# Redesigning a nanobody against an AlpA family regulator

The target is a bacterial AlpA family transcriptional regulator.

Target sequence: MARTLHFNQSNPIPGTGFLRLAQIVGDVKQEIPPLLPISKTAWYNGVKSGIYPKPIQLNPRTTVYKVEDIKALIERLSSQQA

Starting nanobody, numbered sequentially along the chain: QVQLQESGGGLVQAGGSLRLSCAASGRTSSNRIMGWFRQAPGKEREFVAAIMLILGVTKYVDSVKGRFTISRDNSKNTVYLEMNSLKPEDTAVYYCGATRRPIILPAREDDYDYWGQGTQVTVSS

This is the structural model for those sequences.
Amino acid sequence: MARTLHFNQSNPIPGTGFLRLAQIVGDVKQEIPPLLPISKTAWYNGVKSGIYPKPIQLNPRTTVYKVEDIKALIERLSSQQA
Amino acid sequence: QVQLQESGGGLVQAGGSLRLSCAASGRTSSNRIMGWFRQAPGKEREFVAAIMLILGVTKYVDSVKGRFTISRDNSKNTVYLEMNSLKPEDTAVYYCGATRRPIILPAREDDYDYWGQGTQVTVSS
């Protein structure tokens, strides 16, 4: 049974560590709201093209993204909205 | 519904510091971004800073970079604006805003859904 982490203002994401895809783009079945307004398909395509961070394989069944890479992505995206 | 209450404004000499607070109450758990805007007399409300509550990523208007710091306190549902090296040009009413929309660090007034009543900051020479 996979545990689902829910984040909000009272329980924010740590400054370091790892995120799973569902924590980034959300997951309707697990009731995880999206952190970013990006669909799962768009996310995968962006990773493939190099505009989004590459995942890290922690073990054969566990794929994650570094928190600092997601923060850097958000900083870049927010500056493009300027 | 979300209610925002600013505090910490006042009169300060140029070069001085102030720390503004914005306490959020009501249904705050789905707020995504909080930010600060300011409005000088006769001017439009302008963006100052924003923070993404879950990740802590920040954005600033260029004129305050290096002088102002936005931060959050998870346990108090509160956002802060630490203002250092204050200039007379920083004189304004400072407003706290919040949004639940999945917008990445919005800087436009229209992007924010909730507003506080504002707190006056006056910087004298």

Every structure and binding outcome here comes from prediction rather than measurement.

## The three CDR loops

Looking at the first design, R32Y+V57I, the predicted binding verdict is strongly unfavorable. In the starting nanobody, R32 in CDR1 hydrogen-bonds to the backbone of target P34, while V57 in CDR2 rests against K71, I74 and E75 on a target helix. The variant has no reliable pose, so the two replacements cannot be judged separately. The starting nanobody remains the parent, the best design so far, on which the next is built.

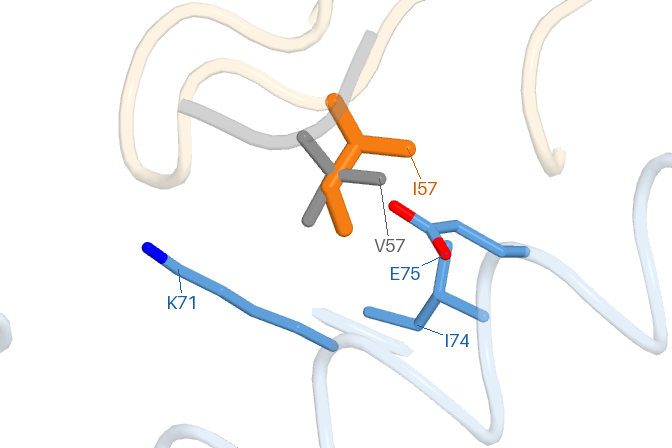
V57I beside target K71, I74 and E75, with the old side chain in gray, the new one in orange and target residues in blue. Throughout, dashed lines are the polar contacts of just the one model drawn; the text counts only contacts that most of the models share.

With R32Y+M52L, predicted binding deteriorates versus the parent. Tyrosine gives up the hydrogen bond to target P34 and finds no lasting partner. In CDR2, M52 spans target L35 and I74, whereas the shorter leucine reaches only L35. Binder L53 and I54 also let go of target F7, N8 and Q9. Either replacement could be responsible, and neither is kept.

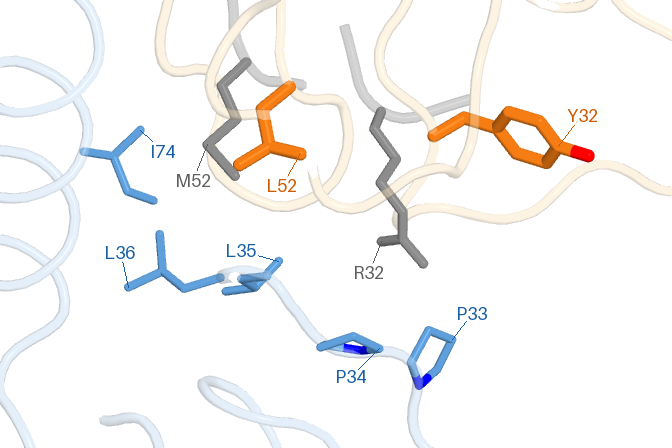
M52L and R32Y, shown with target P33 through L36 and I74.

L105H, in CDR3, seems not to matter for predicted binding. Leucine lies against target S78. The more polar histidine keeps that contact, reaches target A82 and hydrogen-bonds to the backbone of Q80. Binder R32 and P102 gain contacts on the target's P33–P37 loop, while binder I104 loses target L36. The added contacts bring no clear benefit, so the parent stays.

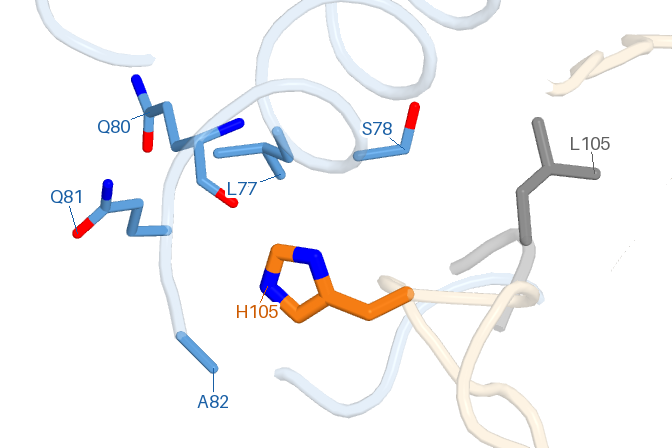
L105H near target S78, Q80 and A82, with the old binder overlaid on the new pose.

Under I54Y+K59Q, both in CDR2, the interface is expected to become much weaker. The parent's I54 nestles among target F7, N8, I13 and L35 and shares a backbone hydrogen bond with I13, while its K59 hydrogen-bonds to the backbone of target S78. The variant cannot be placed with confidence. Tyrosine may fit poorly, or glutamine may lack lysine's reach, but the pair leaves that open and is dropped.

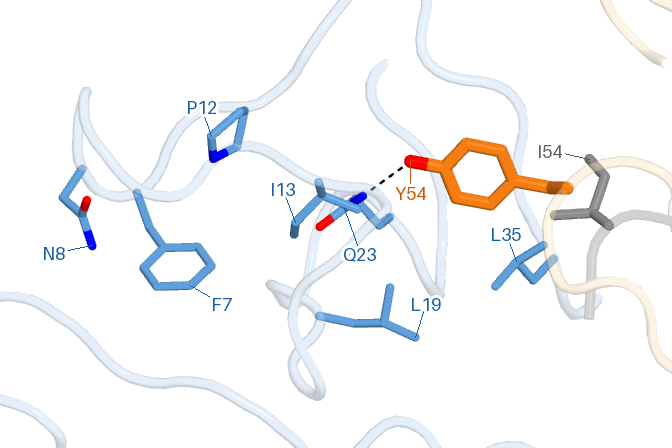
I54Y among target residues including F7, N8, I13 and L35.

The CDR1 replacement S29G is computed to be neutral for binding. Serine only grazes target N8 and Q9. Glycine, which allows more backbone freedom, forms a main-chain hydrogen bond with target S10, but binder L53 and I54 lose their packing against target F7, N8 and Q9. Gain and loss may cancel, and the parent is unchanged.

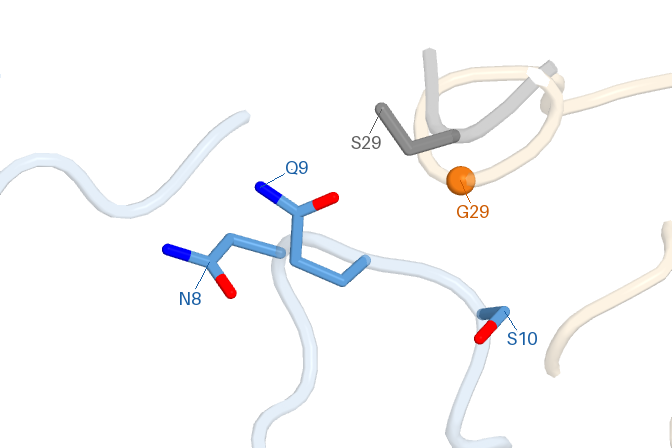
S29G alongside target N8, Q9 and S10.

## Around the target's P33–P37 loop

Looking at R32L+I103L, the predicted verdict is favorable. Neither new side chain does much directly: L32 in CDR1 loses arginine's hydrogen bond and has no consistent target contact, and L103 in CDR3 just brushes target L35, where isoleucine had no steady partner. The pose shifts, however. Binder N31 now lies against target P33 and takes over hydrogen bonding to the P34 backbone, while binder L53 and I54 release target F7, N8 and Q9. The benefit plausibly comes from this reseating, though neither replacement can claim it alone. This design becomes the parent.

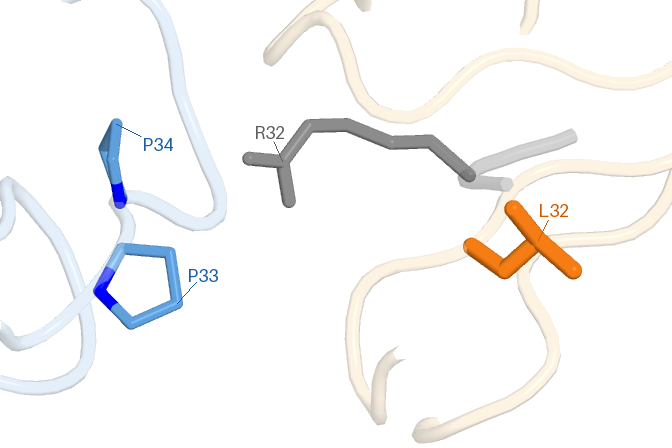
R32L next to target P33 and P34.

With N31F+L55Q, predicted binding deteriorates sharply versus the new parent. N31 touches target P33 and L35 as well as bonding to the P34 backbone, and a phenylalanine side chain cannot donate such a bond. In CDR2, L55 leans on target K71, whose long aliphatic stem can suit a nonpolar neighbor. No dependable pose emerges, and the pair is set aside.

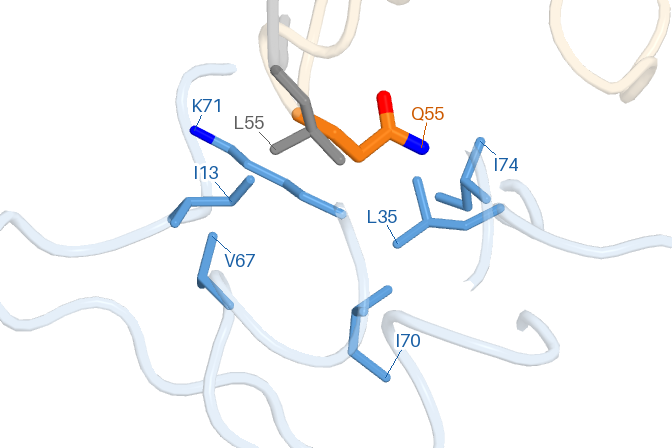
L55Q with nearby target residues, including L35, I70, K71 and I74.

N31S+L55Q also seems to hurt predicted binding badly. Position 31 is now small and polar instead of aromatic, yet the pose is again uncertain. The shared L55Q is a natural suspect, since it puts an amide near hydrophobic target residues. But serine and phenylalanine might both fail to reproduce N31's hold on the loop, so the cause stays unresolved. The parent keeps both residues.

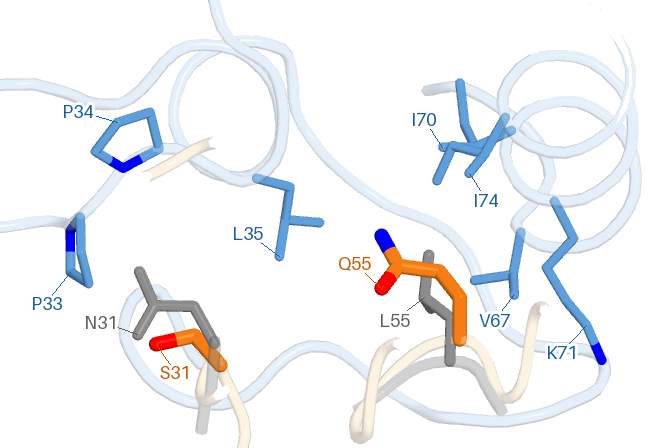
L55Q and N31S near target P33, P34, L35 and K71, with the variant overlaid on the parent's pose.

## CDR3 between loop and helix

Under I104L, the modelled interface becomes weaker. Binder I104 bridges two parts of the target, L36 and P37 in the loop and L77 and S78 in the helix, and its backbone hydrogen-bonds to target Q81. With leucine the pose shifts, and the side chain touches only the helix, at I74, L77, S78 and Q81. Binder L55 gains target L35, but binder L105 loses target I74. Since leucine and isoleucine are isomers, shape probably matters here, and I104 stays.

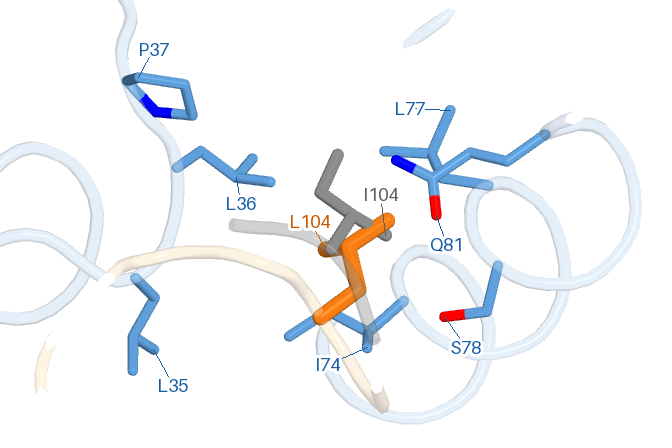
I104L amid target L36, P37, I74, L77, S78 and Q81.

The pair S30K+I104W is computed to be severely destabilizing for binding. S30 in CDR1 has no regular contact with the target, whereas I104 sits between its loop and helix. Tryptophan could well be too large for that space, but without a trustworthy pose or a separate test of S30K, this is only an inference. Neither replacement goes forward.

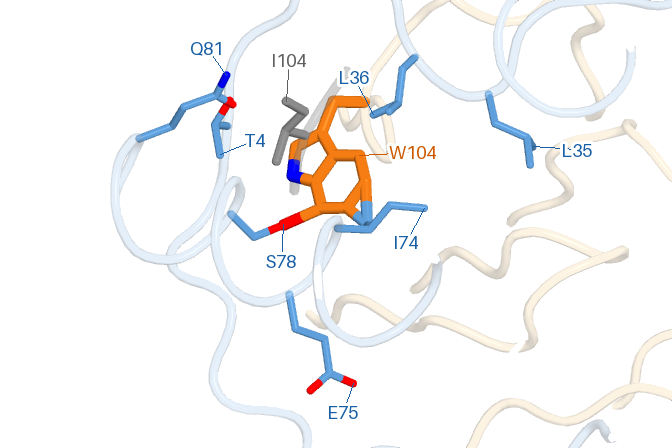
I104W with target residues including L35, L36, I74 and S78.

Looking at P102G, the predicted verdict is unfavorable. The binder's proline ring sits against target P34, while glycine merely skims P34 through P37. New contacts appear, including a salt bridge from binder R27 to target E31. However, binder N31 loses its hydrogen bond to target P34, and binder I104 and L105 lose target P37 and I74, respectively. Proline's rigidity may help position the rest of CDR3, and it is retained.

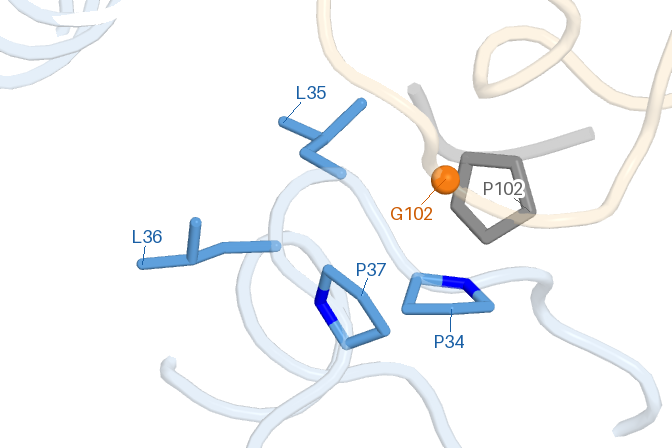
P102G beside target P34, L35, L36 and P37.

With P102I+L105I, predicted binding falls far below the parent's. P102 normally meets target P34, and L105 in this parent covers target I74 and S78. Both replacements remain hydrophobic, but one removes the ring that restrains the backbone and the other moves a branch closer to it. The variant has no convincing pose to show which matters more, and it is discarded.

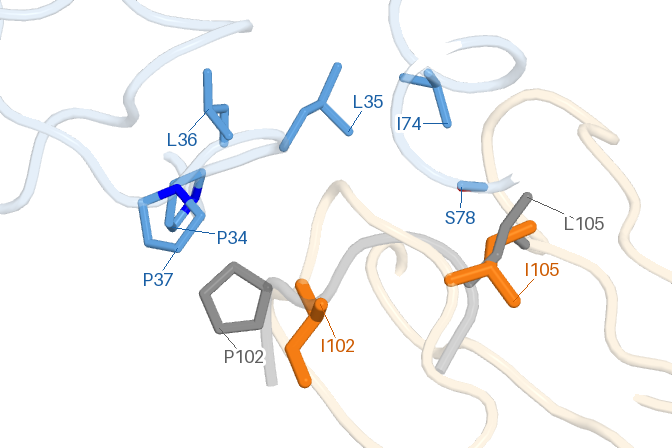
P102I and L105I, shown with target P34 through P37, I74 and S78.

## The CDR2 side of the interface

V57I+P102R seems to do serious harm to predicted binding. It alters the valine that faces target K71, I74 and E75, and trades the proline at target P34 for a long, charged side chain. No pose can be assigned reliably. Both positions have figured in earlier setbacks, so either could be responsible, and the parent stands.

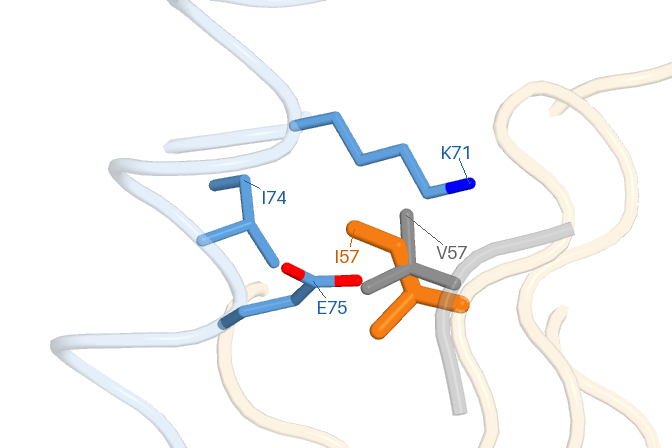
The V57I replacement of this pair, facing target K71, I74 and E75.

Under V57I+L103I, the interface is again expected to become much weaker. L103I restores the starting residue at a position that only brushes target L35, while V57I enlarges a side chain already in contact with the helix. That makes V57I the likelier cause, although no credible pose is available to confirm it. Both are left behind.

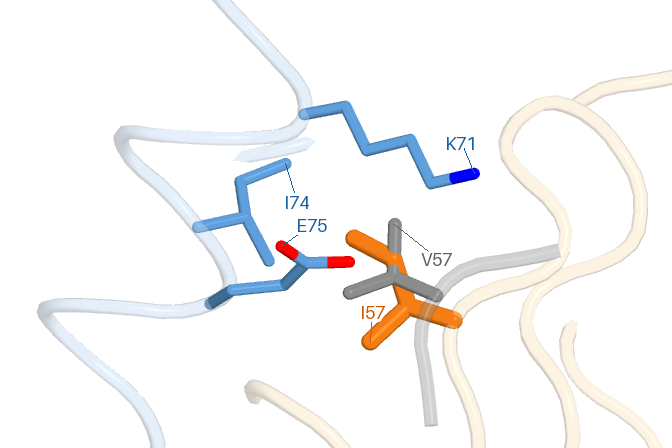
V57I at the target helix, with K71, I74 and E75 drawn.

On its own, V57I is computed to be strongly destabilizing for binding. A single extra methylene group is enough to leave the nanobody without a well-defined pose, which suggests that valine fits against target K71, I74 and E75 with little room to spare. This could account for all the earlier pairs containing V57I, though it does not show that their other replacements are harmless. V57 stays.

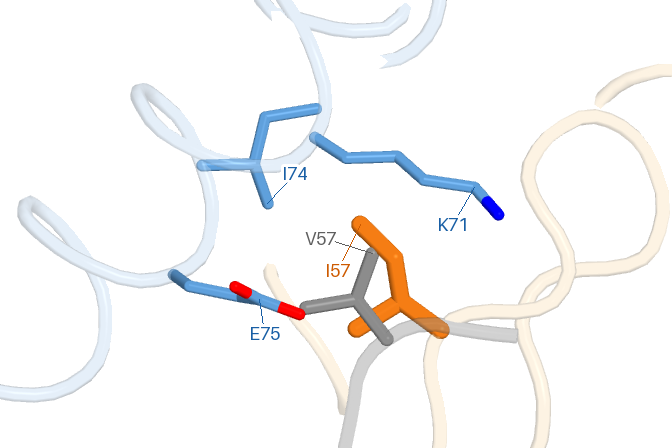
The single replacement V57I against target K71, I74 and E75.

Looking at K59F, the predicted verdict is unfavorable. In this parent, K59 makes only glancing contact with target S78 and Q81. Phenylalanine settles onto target I74 and S78, and binder L55 trades target K71 for L35. Meanwhile, the hydrogen bonds from binder N31 to target P34 and from the I104 backbone to target Q81 disappear. The local packing apparently costs more elsewhere than it gains, so lysine is kept.

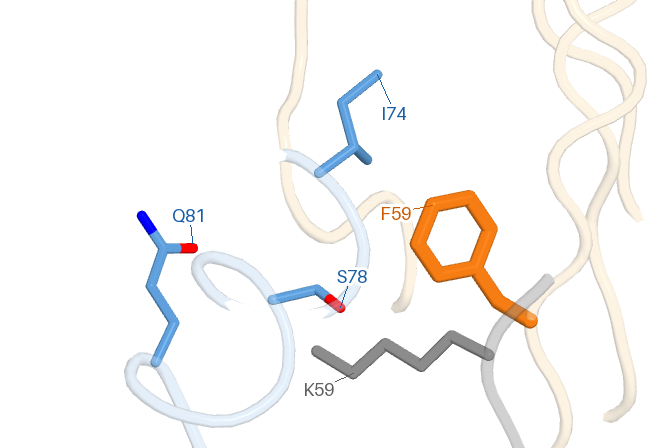
K59F near target I74, S78 and Q81.

With I54R, predicted binding improves over the parent. Like isoleucine, arginine lies against target L35, presumably using its aliphatic stem while its charged tip can stay in water. Neighboring binder L55 gains contact with L35, and binder N31 loses its packing on target P33. That L55 contact also appears with I104L and K59F, so the contacts do not fully explain the gain. I54R joins R32L+I103L in the new parent.

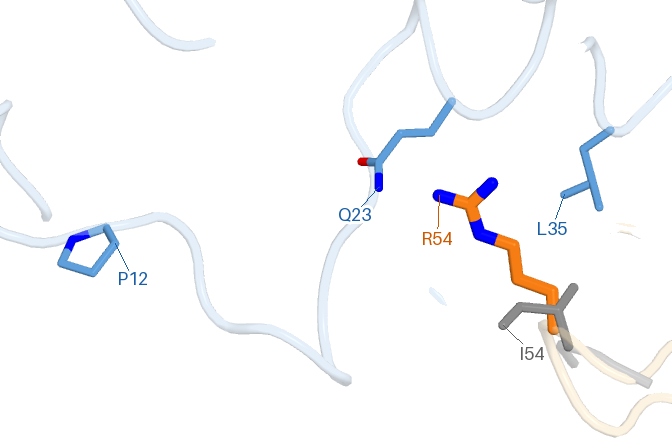
I54R with target P12, Q23 and L35.

## Around target I74 and S78

L105N+D111S, both in CDR3, seems to hurt predicted binding greatly. Where leucine covers target I74 and S78, the polar asparagine scarcely reaches S78 and A82. Binder I104 also loses target P37, L77 and S78, despite new loop contacts from binder N31, P102 and L103. Position 111 has no steady target contact before or after, which points toward L105N, though an indirect effect of D111S is possible. The pair is dropped.

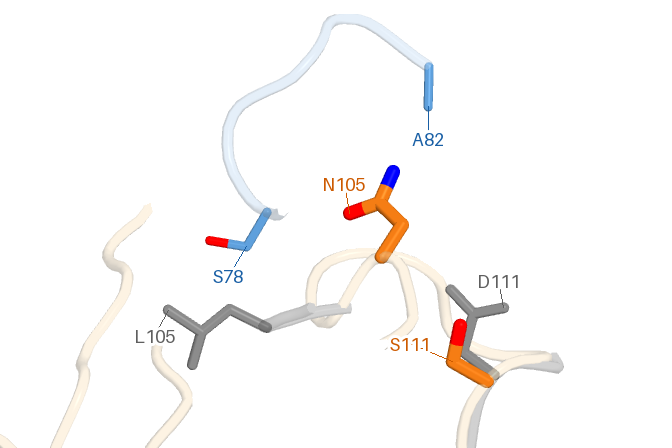
L105N and D111S with target S78 and A82, the old binder overlaid on the new pose.

Under M52L+A107S, the interface is predicted to become stronger. Leucine at position 52 in CDR2 keeps methionine's contact with target L35 and gives up I74, while position 107 in CDR3 has no lasting target contact as alanine or serine. These contacts do not explain the improvement, and neither replacement is tested alone. M52L fares worse alongside R32Y in the starting nanobody, so its partner or background appears to matter. Both replacements are kept.

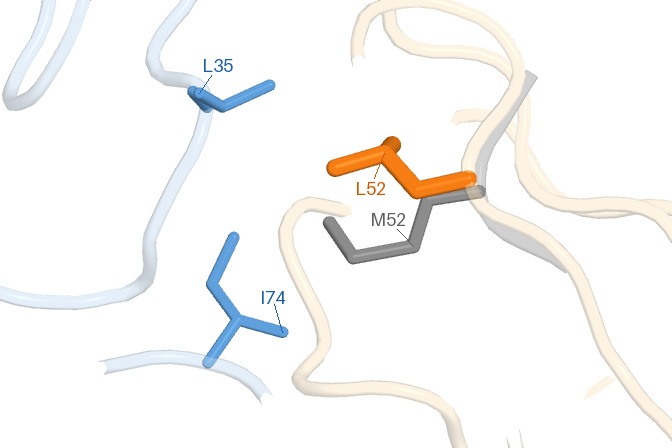
M52L beside target L35 and I74.

## The whole interface

The best design overall is this last one, R32L+M52L+I54R+I103L+A107S. It has a confidently modelled interface and is predicted to bind far better than the starting nanobody.

Final sequence: QVQLQESGGGLVQAGGSLRLSCAASGRTSSNLIMGWFRQAPGKEREFVAAILLRLGVTKYVDSVKGRFTISRDNSKNTVYLEMNSLKPEDTAVYYCGATRRPLILPSREDDYDYWGQGTQVTVSS

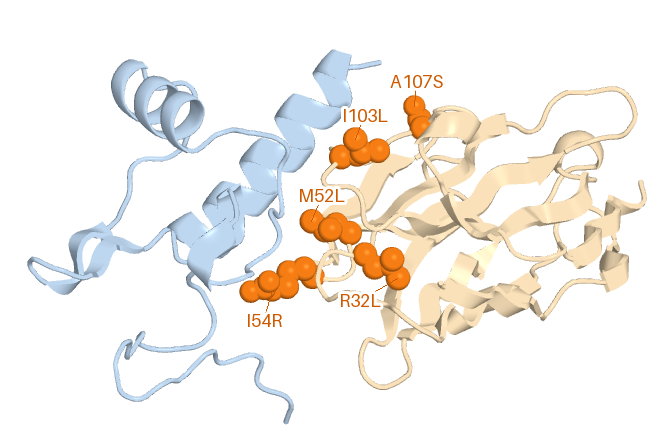
The final complex, with the target in pale blue, the binder in pale orange and side chains that differ from the start as orange spheres.

The predictions favor a binder that holds both the target's P33–P37 loop and its helical surface from I70 to S78. On the loop, binder N31 supplies a compact polar side chain, hydrogen-bonding to the backbone of target P33 and P34, and binder P102 sets a rigid ring against target P34 and L36. Binder L52, R54 and L55 gather around target L35, with L55 also reaching target I70 and K71. Aliphatic surface suits this cluster, and position 54 can carry a charge at the end of a long side chain.

On the helix, the predictions favor nonpolar side chains of particular shapes: a small valine at binder position 57 against target I74 and E75, an isoleucine at 104 linking target P37 to L77 and S78, and a leucine at 105 over target I74 and S78. Histidine at 105 is tolerated in the starting nanobody.

The clearest things to avoid are isoleucine at 57, leucine at 104, glycine at 102 and phenylalanine at 59, each of which lowers predicted binding by itself. Replacing N31, putting an amide at 55 or 105, or placing tryptophan at 104 also looks risky, though that evidence comes only from pairs. Throughout, the predictions give little reward for new contacts that come at the expense of N31's hydrogen bond or I104's bridge between loop and helix.